# Designing a minibinder for a Caenorhabditis elegans C-type lectin

The target is a C-type lectin from Caenorhabditis elegans.

Target sequence: MYFKMYFSMFMTLCLFGHVEAKCLANTPPQETTSSSAGGCMETYTPECGNLTSLFDYEFLTLLTSEQDGCTVFSCPRGLRPLVHASFENTELPKPTDIIQDTFIIVARYSWGQVEDMLSQFGIECDGDKWKVTKYLLGIHYATPDKEFRNLGRDGSYDGMKTEVMQMTCSTAHLPGD

Starting binder: MTEEEFEIILEYIEENLETLPTVEIGGEEYYVGPPFPFPNFLGALVVKKVNGELEAYYAVLPKEKIKKR

This is the structural model for those sequences.
């Protein structure tokens, strides 16, 4: 038995003929000349090393682009940024119903726009570790009944620091999506 | 998730099939979409092409069953 996949959605989009003159017709004056000296997020420090060494080497298709003179890392269309972390290396309170100490932090899916994954997580070097400081969609962790639970979607974790173990782009579909 | 959003995810998988790892389930080989890892298992979409179309399923997989290409 097989199922055919259906691609009916493009019929509405194929009629658009319309140019995107509204959202990018006004390229703002580039202030990048002044910010390039110190306005970009650092991805290397002597203390923390190269941030990209924490990217998942097995599955990652990472996109790079330039915005305002800064390199931006993002996920391909159809994927979302994901940080793998541990409750042993975080300022977040550890839930009592975990099956394991590891959890994930996700950002918004890329549906066609470039979204800076580092800014979505508020990535910074703190001491000798790269840390997450923003939890736009909270965190997800596994429970003893092998389901995912979401916490912190209300912004209550923002500012707390979590060590990045690994970063990747994923097709993960999780509770609260 | 809307049907249109899911179709975008499937488009990524189809465009990248040749680079995706595989897994054998029930004697059949599936392509493994970009997963989210846990210590002992992965969650992922697994995909098989049938008559020019993709069949997609959500799977929880032991990490050691994934074969790189």
């Amino acid at each position: 038995m097989y199922f055919k996949m259906y691609f009916s959605m493009f019929m509405t989009l194929c009629l658009f003929g319309h140019v995107e003159a509204k959202c990018l017709a006004n390229t703002p004056p580039q202030e990048t000349t002044s910010s390039s000296a110190g306005g970009c997020m650092e991805t290397y420090t002597p203390e923390c090393g190269n941030l990209t060494s924490l990217f998942d080497y097995e599955f990652l298709t990472l996109l790079t682009s330039e915005q305002d003179g800064c390199t931006v890392f993002s996920c391909p269309r159809g994927l979302r940024p994901l940080v793998h972390a541990s409750f042993e290396n975080t300022e977040l309170p550890k839930p009592t119903d975990i099956i394991q100490d590891t959890f994930i932090i996700v950002a918004r899916y890329s549906w066609g726009q470039v979204e800076d994954m580092l800014s979505q997580f508020g990535i910074e070097c703190d001491g000798d570790k790269w840390k997450v400081t923003k939890y736009l969609l909270g965190i997800h962790y596994a429970t003893p009944d092998k389901e995912f639970r979401n916490l912190g979607r209300d912004g209550s974790y923002d500012g707390m620091k979590t060590e990045v173990m690994q970063m990747t782009c994923s097709t993960a579909h999780l509770p609260g999506d | 998730m809307t049907e249109e959003e899911f179709e975008i995810i499937l488009e990524y998988i189809e465009e990248n099939l040749e680079t995706l790892p595989t897994v054998e389930i029930g004697g059949e080989e599936y392509y493994v979409g970009p997963p989210f890892p846990f210590p002992n298992f992965l969650g992922a979409l697994v995909v098989k092409k049938v008559n020019g179309e993709l069949e997609a399923y959500y799977a929880v997989l032991p990490k050691e069953k994934i074969k790189k290409r």

All structures and binding outcomes here are computed, and none has been checked by experiment.

## The loop at binder position 39

Changing proline 39 to leucine gives higher predicted affinity than the starting design. This loop residue trades contact with target Thr102 for packing on Ile99 and a backbone hydrogen bond to Gln100. The pose shifts, bringing binder Pro37 onto target His84 and Ile104, while binder Phe38 leaves Gln100 for Lys146. Removing the proline ring may free the backbone to settle here. This variant becomes the template, the best design so far, on which further mutations are made.

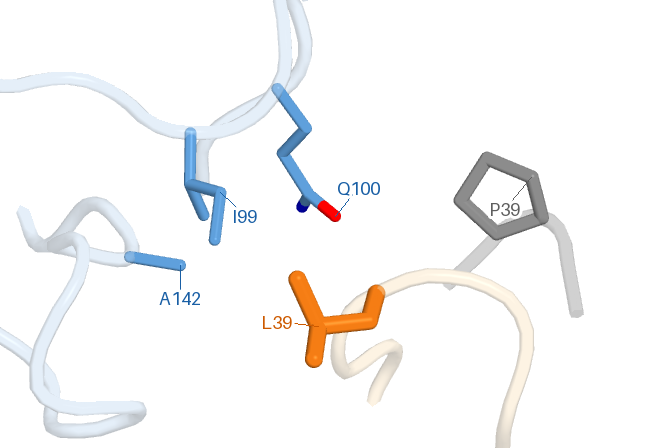
Proline 39 to leucine near target Ile99 and Gln100, with the old binder overlaid on the new pose (old side chain gray, new orange, target residues blue). The close-ups each come from a single predicted structure, whose polar contacts are dashed; the text goes by what most predictions agree on, which may be fewer bonds.

## The first helix and the central contacts

If glutamate 7 goes to tyrosine and alanine 56 to proline, the binder is expected to bind far worse. The original residues only graze target Met9 and Tyr6, respectively, yet the variant has no reliable pose. Proline may disrupt the strand at position 56, but the mutations cannot be separated. Both are dropped.

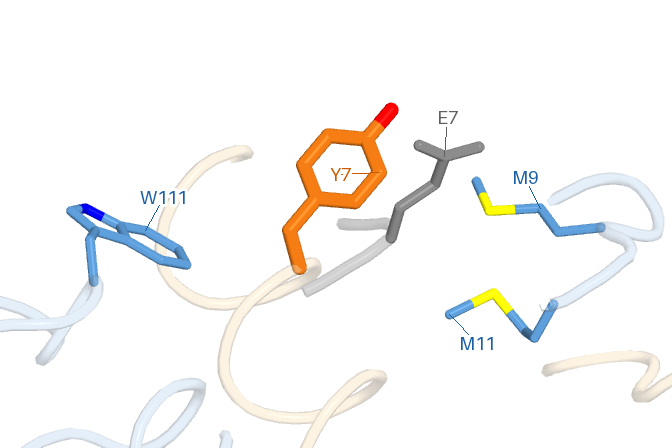
Glutamate 7 to tyrosine, overlaid on the earlier pose, near target Met9, Met11 and Trp111.

For proline 34 to alanine with lysine 68 to histidine, the predicted call is far better. Binder Ala34, in a loop, keeps the backbone hydrogen bonds to target Ser170 and Thr171 and still touches Leu79, while its packing moves from Thr61 to Ser170. Near the binder's C-terminus, His68 replaces a salt bridge to target Glu58 with a hydrogen-bonded contact and stays against Phe59. The pose shifts, and binder Phe38 leaves target Lys146. Neither mutation can be credited alone, and both enter the template.

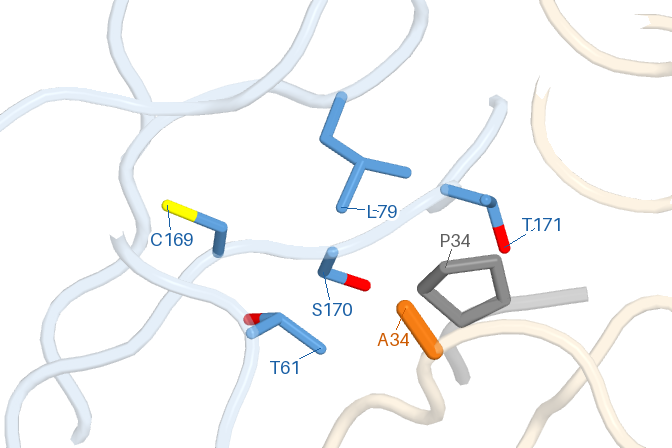
Proline 34 to alanine beside target Leu79, Ser170 and Thr171.

Relative to the template, alanine 34 to leucine with phenylalanine 38 to leucine is predicted to bind much worse. No dependable pose emerges. Leucine might crowd the backbone pairing with target Thr171, or the binder might miss its aromatic ring against target Phe148. The template stays.

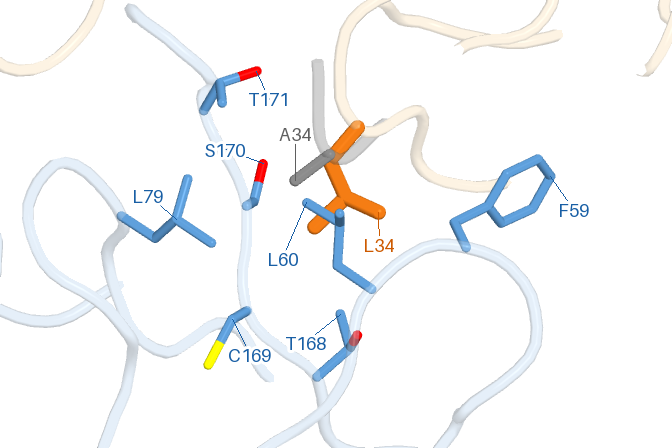
Alanine 34 to leucine near target Leu79, Ser170 and Thr171.

The tyrosine 12 to valine variant loses much of its predicted affinity. From the first helix, binder Tyr12 lies against target Pro76 and Leu79, whereas the variant cannot be placed with confidence. Valine probably lacks the reach, and it also suits helices poorly. Tyrosine is kept.

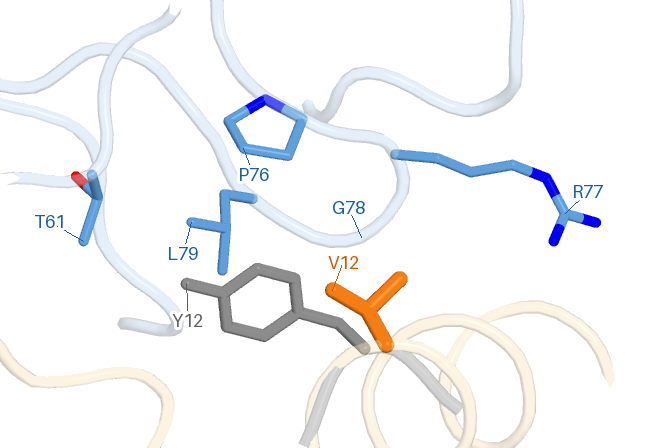
Tyrosine 12 to valine, overlaid on the earlier pose, near target Pro76 and Leu79.

Phenylalanine 6 to leucine with phenylalanine 38 to methionine gives far lower computed affinity than the template. Binder position 6 moves from target Phe3 to Met9, while binder Met38 still meets target Phe148 and adds a backbone hydrogen bond to Gln100. In the shifted pose, however, binder Pro35 loses its hydrogen bond to target Ser170, Pro37 leaves Leu82, and His68 stops packing on Glu58. Those losses may outweigh the new bond, and neither mutation is kept.

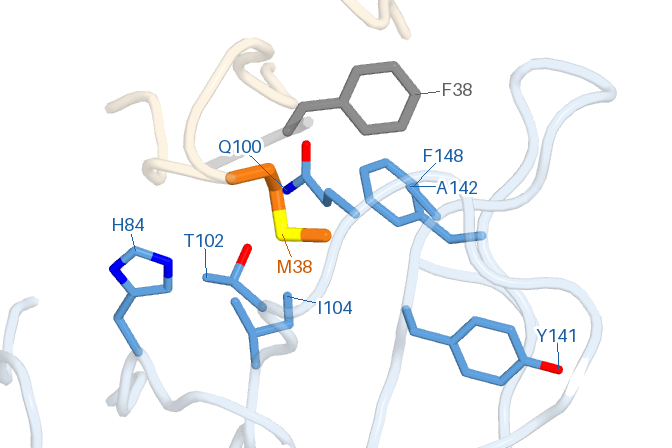
Phenylalanine 38 to methionine near target Gln100, Ile104 and Phe148.

## The binder's strands

If proline 37 becomes alanine, modelled binding is far worse. This strand proline nestles against target Leu82, His84 and Ile104, and with alanine the pose is uncertain. The ring likely both fills this largely nonpolar patch and holds the backbone in shape, so it stays.

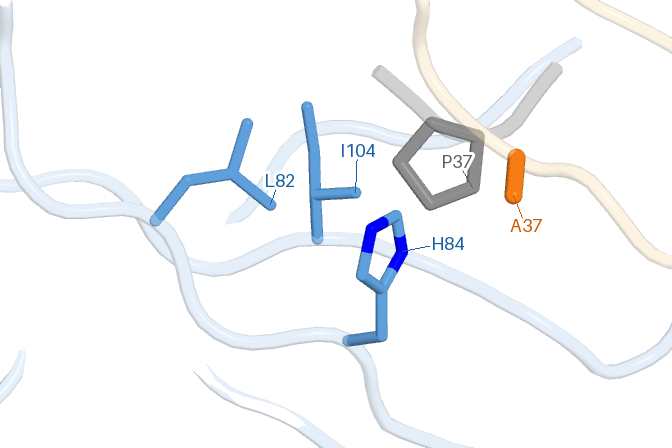
Proline 37 to alanine beside target Leu82, His84 and Ile104.

The prediction for leucine 42 to valine is also much worse. Binder Leu42 reaches from the next strand to target Phe59, and valine yields no trustworthy pose. The shorter side chain may miss the ring or disturb the binder's own packing. Leucine remains.

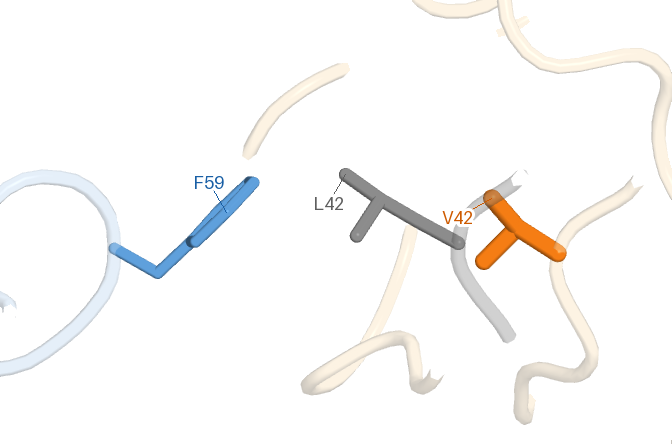
Leucine 42 to valine beside target Phe59.

## The start of the first helix

Compared with the template, glutamate 5 to aspartate is expected to bind far worse. Both side chains rest on target Trp111, although the pose shifts. Aspartate is shorter and less favorable in helices, which may matter, but the contacts do not explain so large a drop. Glutamate stays.

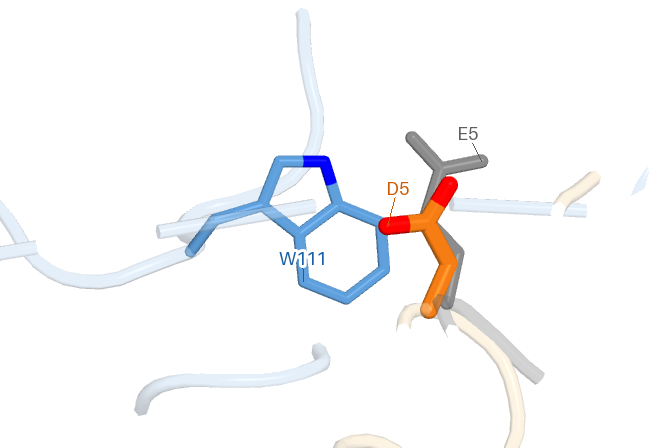
Glutamate 5 to aspartate beside target Trp111.

The glutamate 3 to aspartate variant keeps about the same predicted affinity. Binder Glu3 only brushes target Met9, and in the shifted pose aspartate has no lasting contact, so there seems little to lose. The template is unchanged.

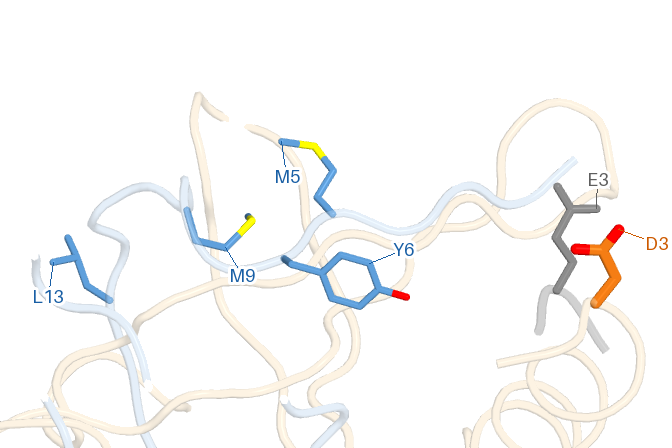
Glutamate 3 to aspartate near target Met5, Tyr6 and Met9.

With glutamate 4 to aspartate and glutamate 5 to glutamine, computed affinity is far below the template's. Binder position 4 has no steady partner before or after, and Gln5 stays on target Trp111 as the pose moves. Lost charge or a weaker helix could contribute, but the contacts leave the cause open. Both mutations are discarded.

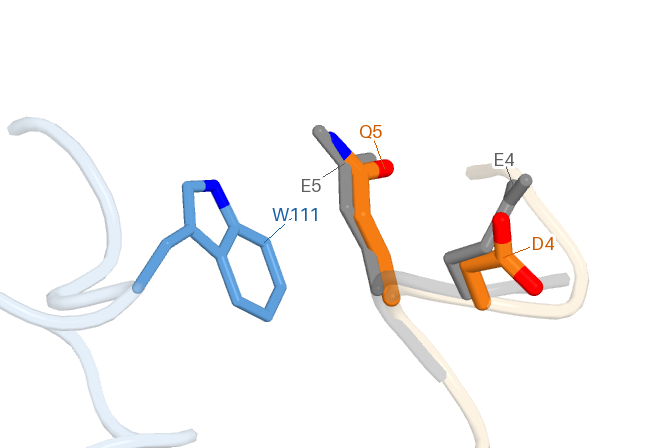
Glutamate 4 to aspartate and glutamate 5 to glutamine near target Trp111, with the old binder overlaid on the new pose.

## The strand facing target Phe148

If phenylalanine 36 becomes tryptophan, the binder is predicted to bind better. Binder Trp36 retains target Phe148 and Ala172 and also reaches Thr171. The pose adjusts, returning binder Phe38 to target Lys146. The larger ring probably covers this surface more fully, and the variant becomes the template.

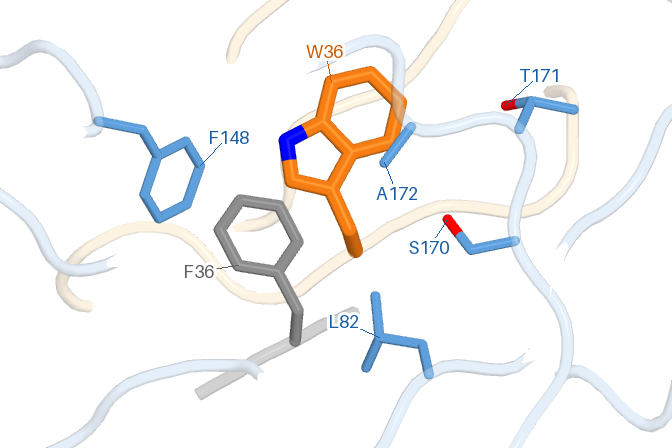
Phenylalanine 36 to tryptophan beside target Phe148, Thr171 and Ala172.

For alanine 34 to proline with tryptophan 36 to asparagine, the computed verdict is far worse, with no convincing pose. Proline at 34 bonds to target Ser170 and Thr171 in earlier designs, so suspicion falls on small, polar asparagine replacing the ring against target Phe148. That remains an inference, since both change together. Neither is kept.

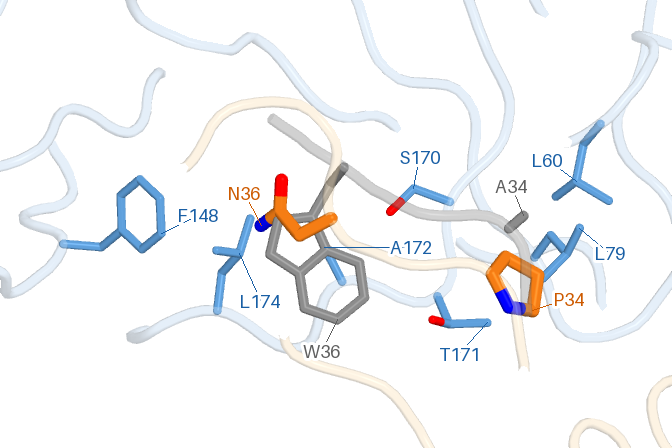
Alanine 34 to proline and tryptophan 36 to asparagine near target Leu79, Phe148 and Thr171.

## Around the rim and along the helix

Relative to the template, glutamate 7 to histidine is expected to bind about the same. Neither residue holds a steady target contact, which may explain the tolerance. The pose shifts and binder Leu39 stops packing on target Gln100. The template stays.

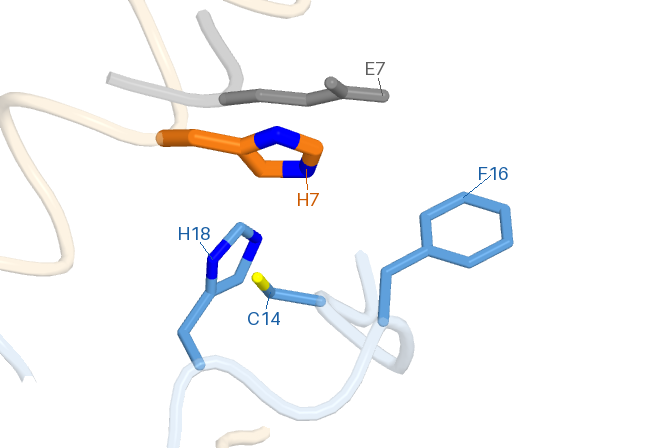
Glutamate 7 to histidine near target Cys14, Phe16 and His18.

The alanine 59 to serine variant suffers a large predicted loss of affinity and has no reliable pose. Binder Ala59 sits in a strand without a steady target partner, so contacts offer no explanation. A hydroxyl might unsettle the fold, and alanine is retained.

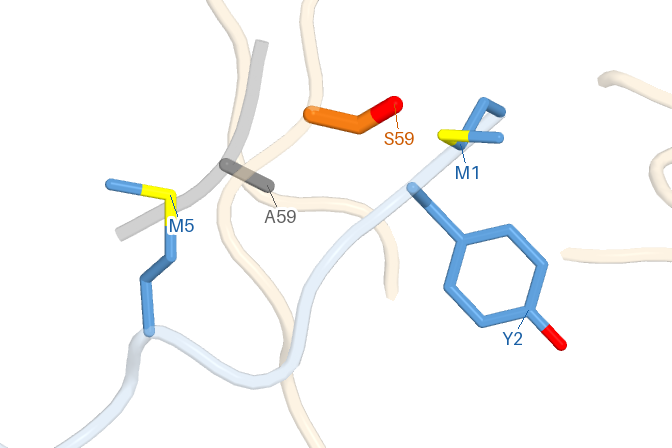
Alanine 59 to serine near target Met1, Tyr2 and Met5.

Glutamate 5 to tyrosine gives much lower predicted affinity than the template. Binder Tyr5 keeps target Trp111 and adds Tyr109, but the pose shifts and binder Met1 loses target Tyr109 and His173. The ring may displace the methionine, though bulk cannot explain the aspartate and glutamine results. Glutamate stays.

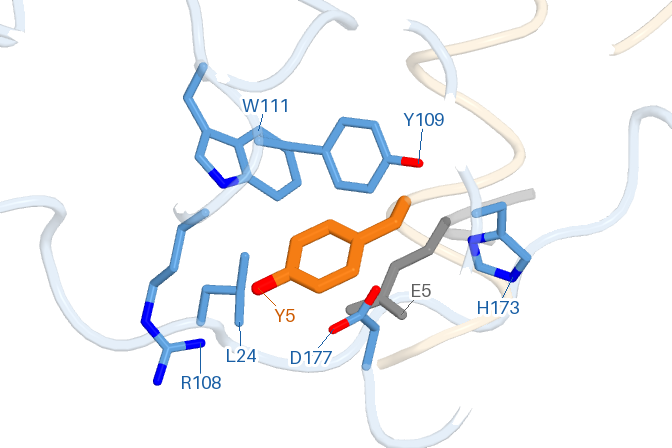
Glutamate 5 to tyrosine near target Tyr109, Trp111 and His173.

## What the target wants

The best design carries proline 34 to alanine, phenylalanine 36 to tryptophan, proline 39 to leucine and lysine 68 to histidine. It has a confidently modelled interface and is predicted to bind far better than the starting design.

Final binder: MTEEEFEIILEYIEENLETLPTVEIGGEEYYVGAPWPFLNFLGALVVKKVNGELEAYYAVLPKEKIKHR

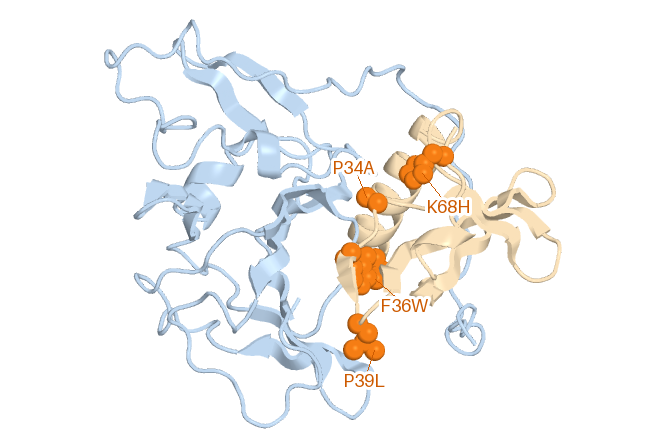
The final complex, with the target pale blue, the binder pale orange and side chains that differ from the start as orange spheres.

The predictions favor an interface centered on binder positions 34 to 39. They suggest a compact residue at 34 with its backbone bonded to target Ser170 and Thr171, a large aromatic at 36 against Phe148, proline at 37 against Leu82, His84 and Ile104, and leucine at 39 by Ile99 and Gln100. Phenylalanine looks safest at 38, although it is only ever replaced alongside another mutation.

Around this center, they favor binder Tyr12 on target Pro76 and Leu79, binder Glu5 on target Trp111, and binder Leu42 on target Phe59. Binder His68 by target Glu58 is supported only together with Ala34.

The predictions argue against trimming the side chains at binder positions 12, 37 and 42, replacing Glu5, or putting serine at 59. Binder positions 3 and 7 each tolerate a mutation, but with no predicted gain.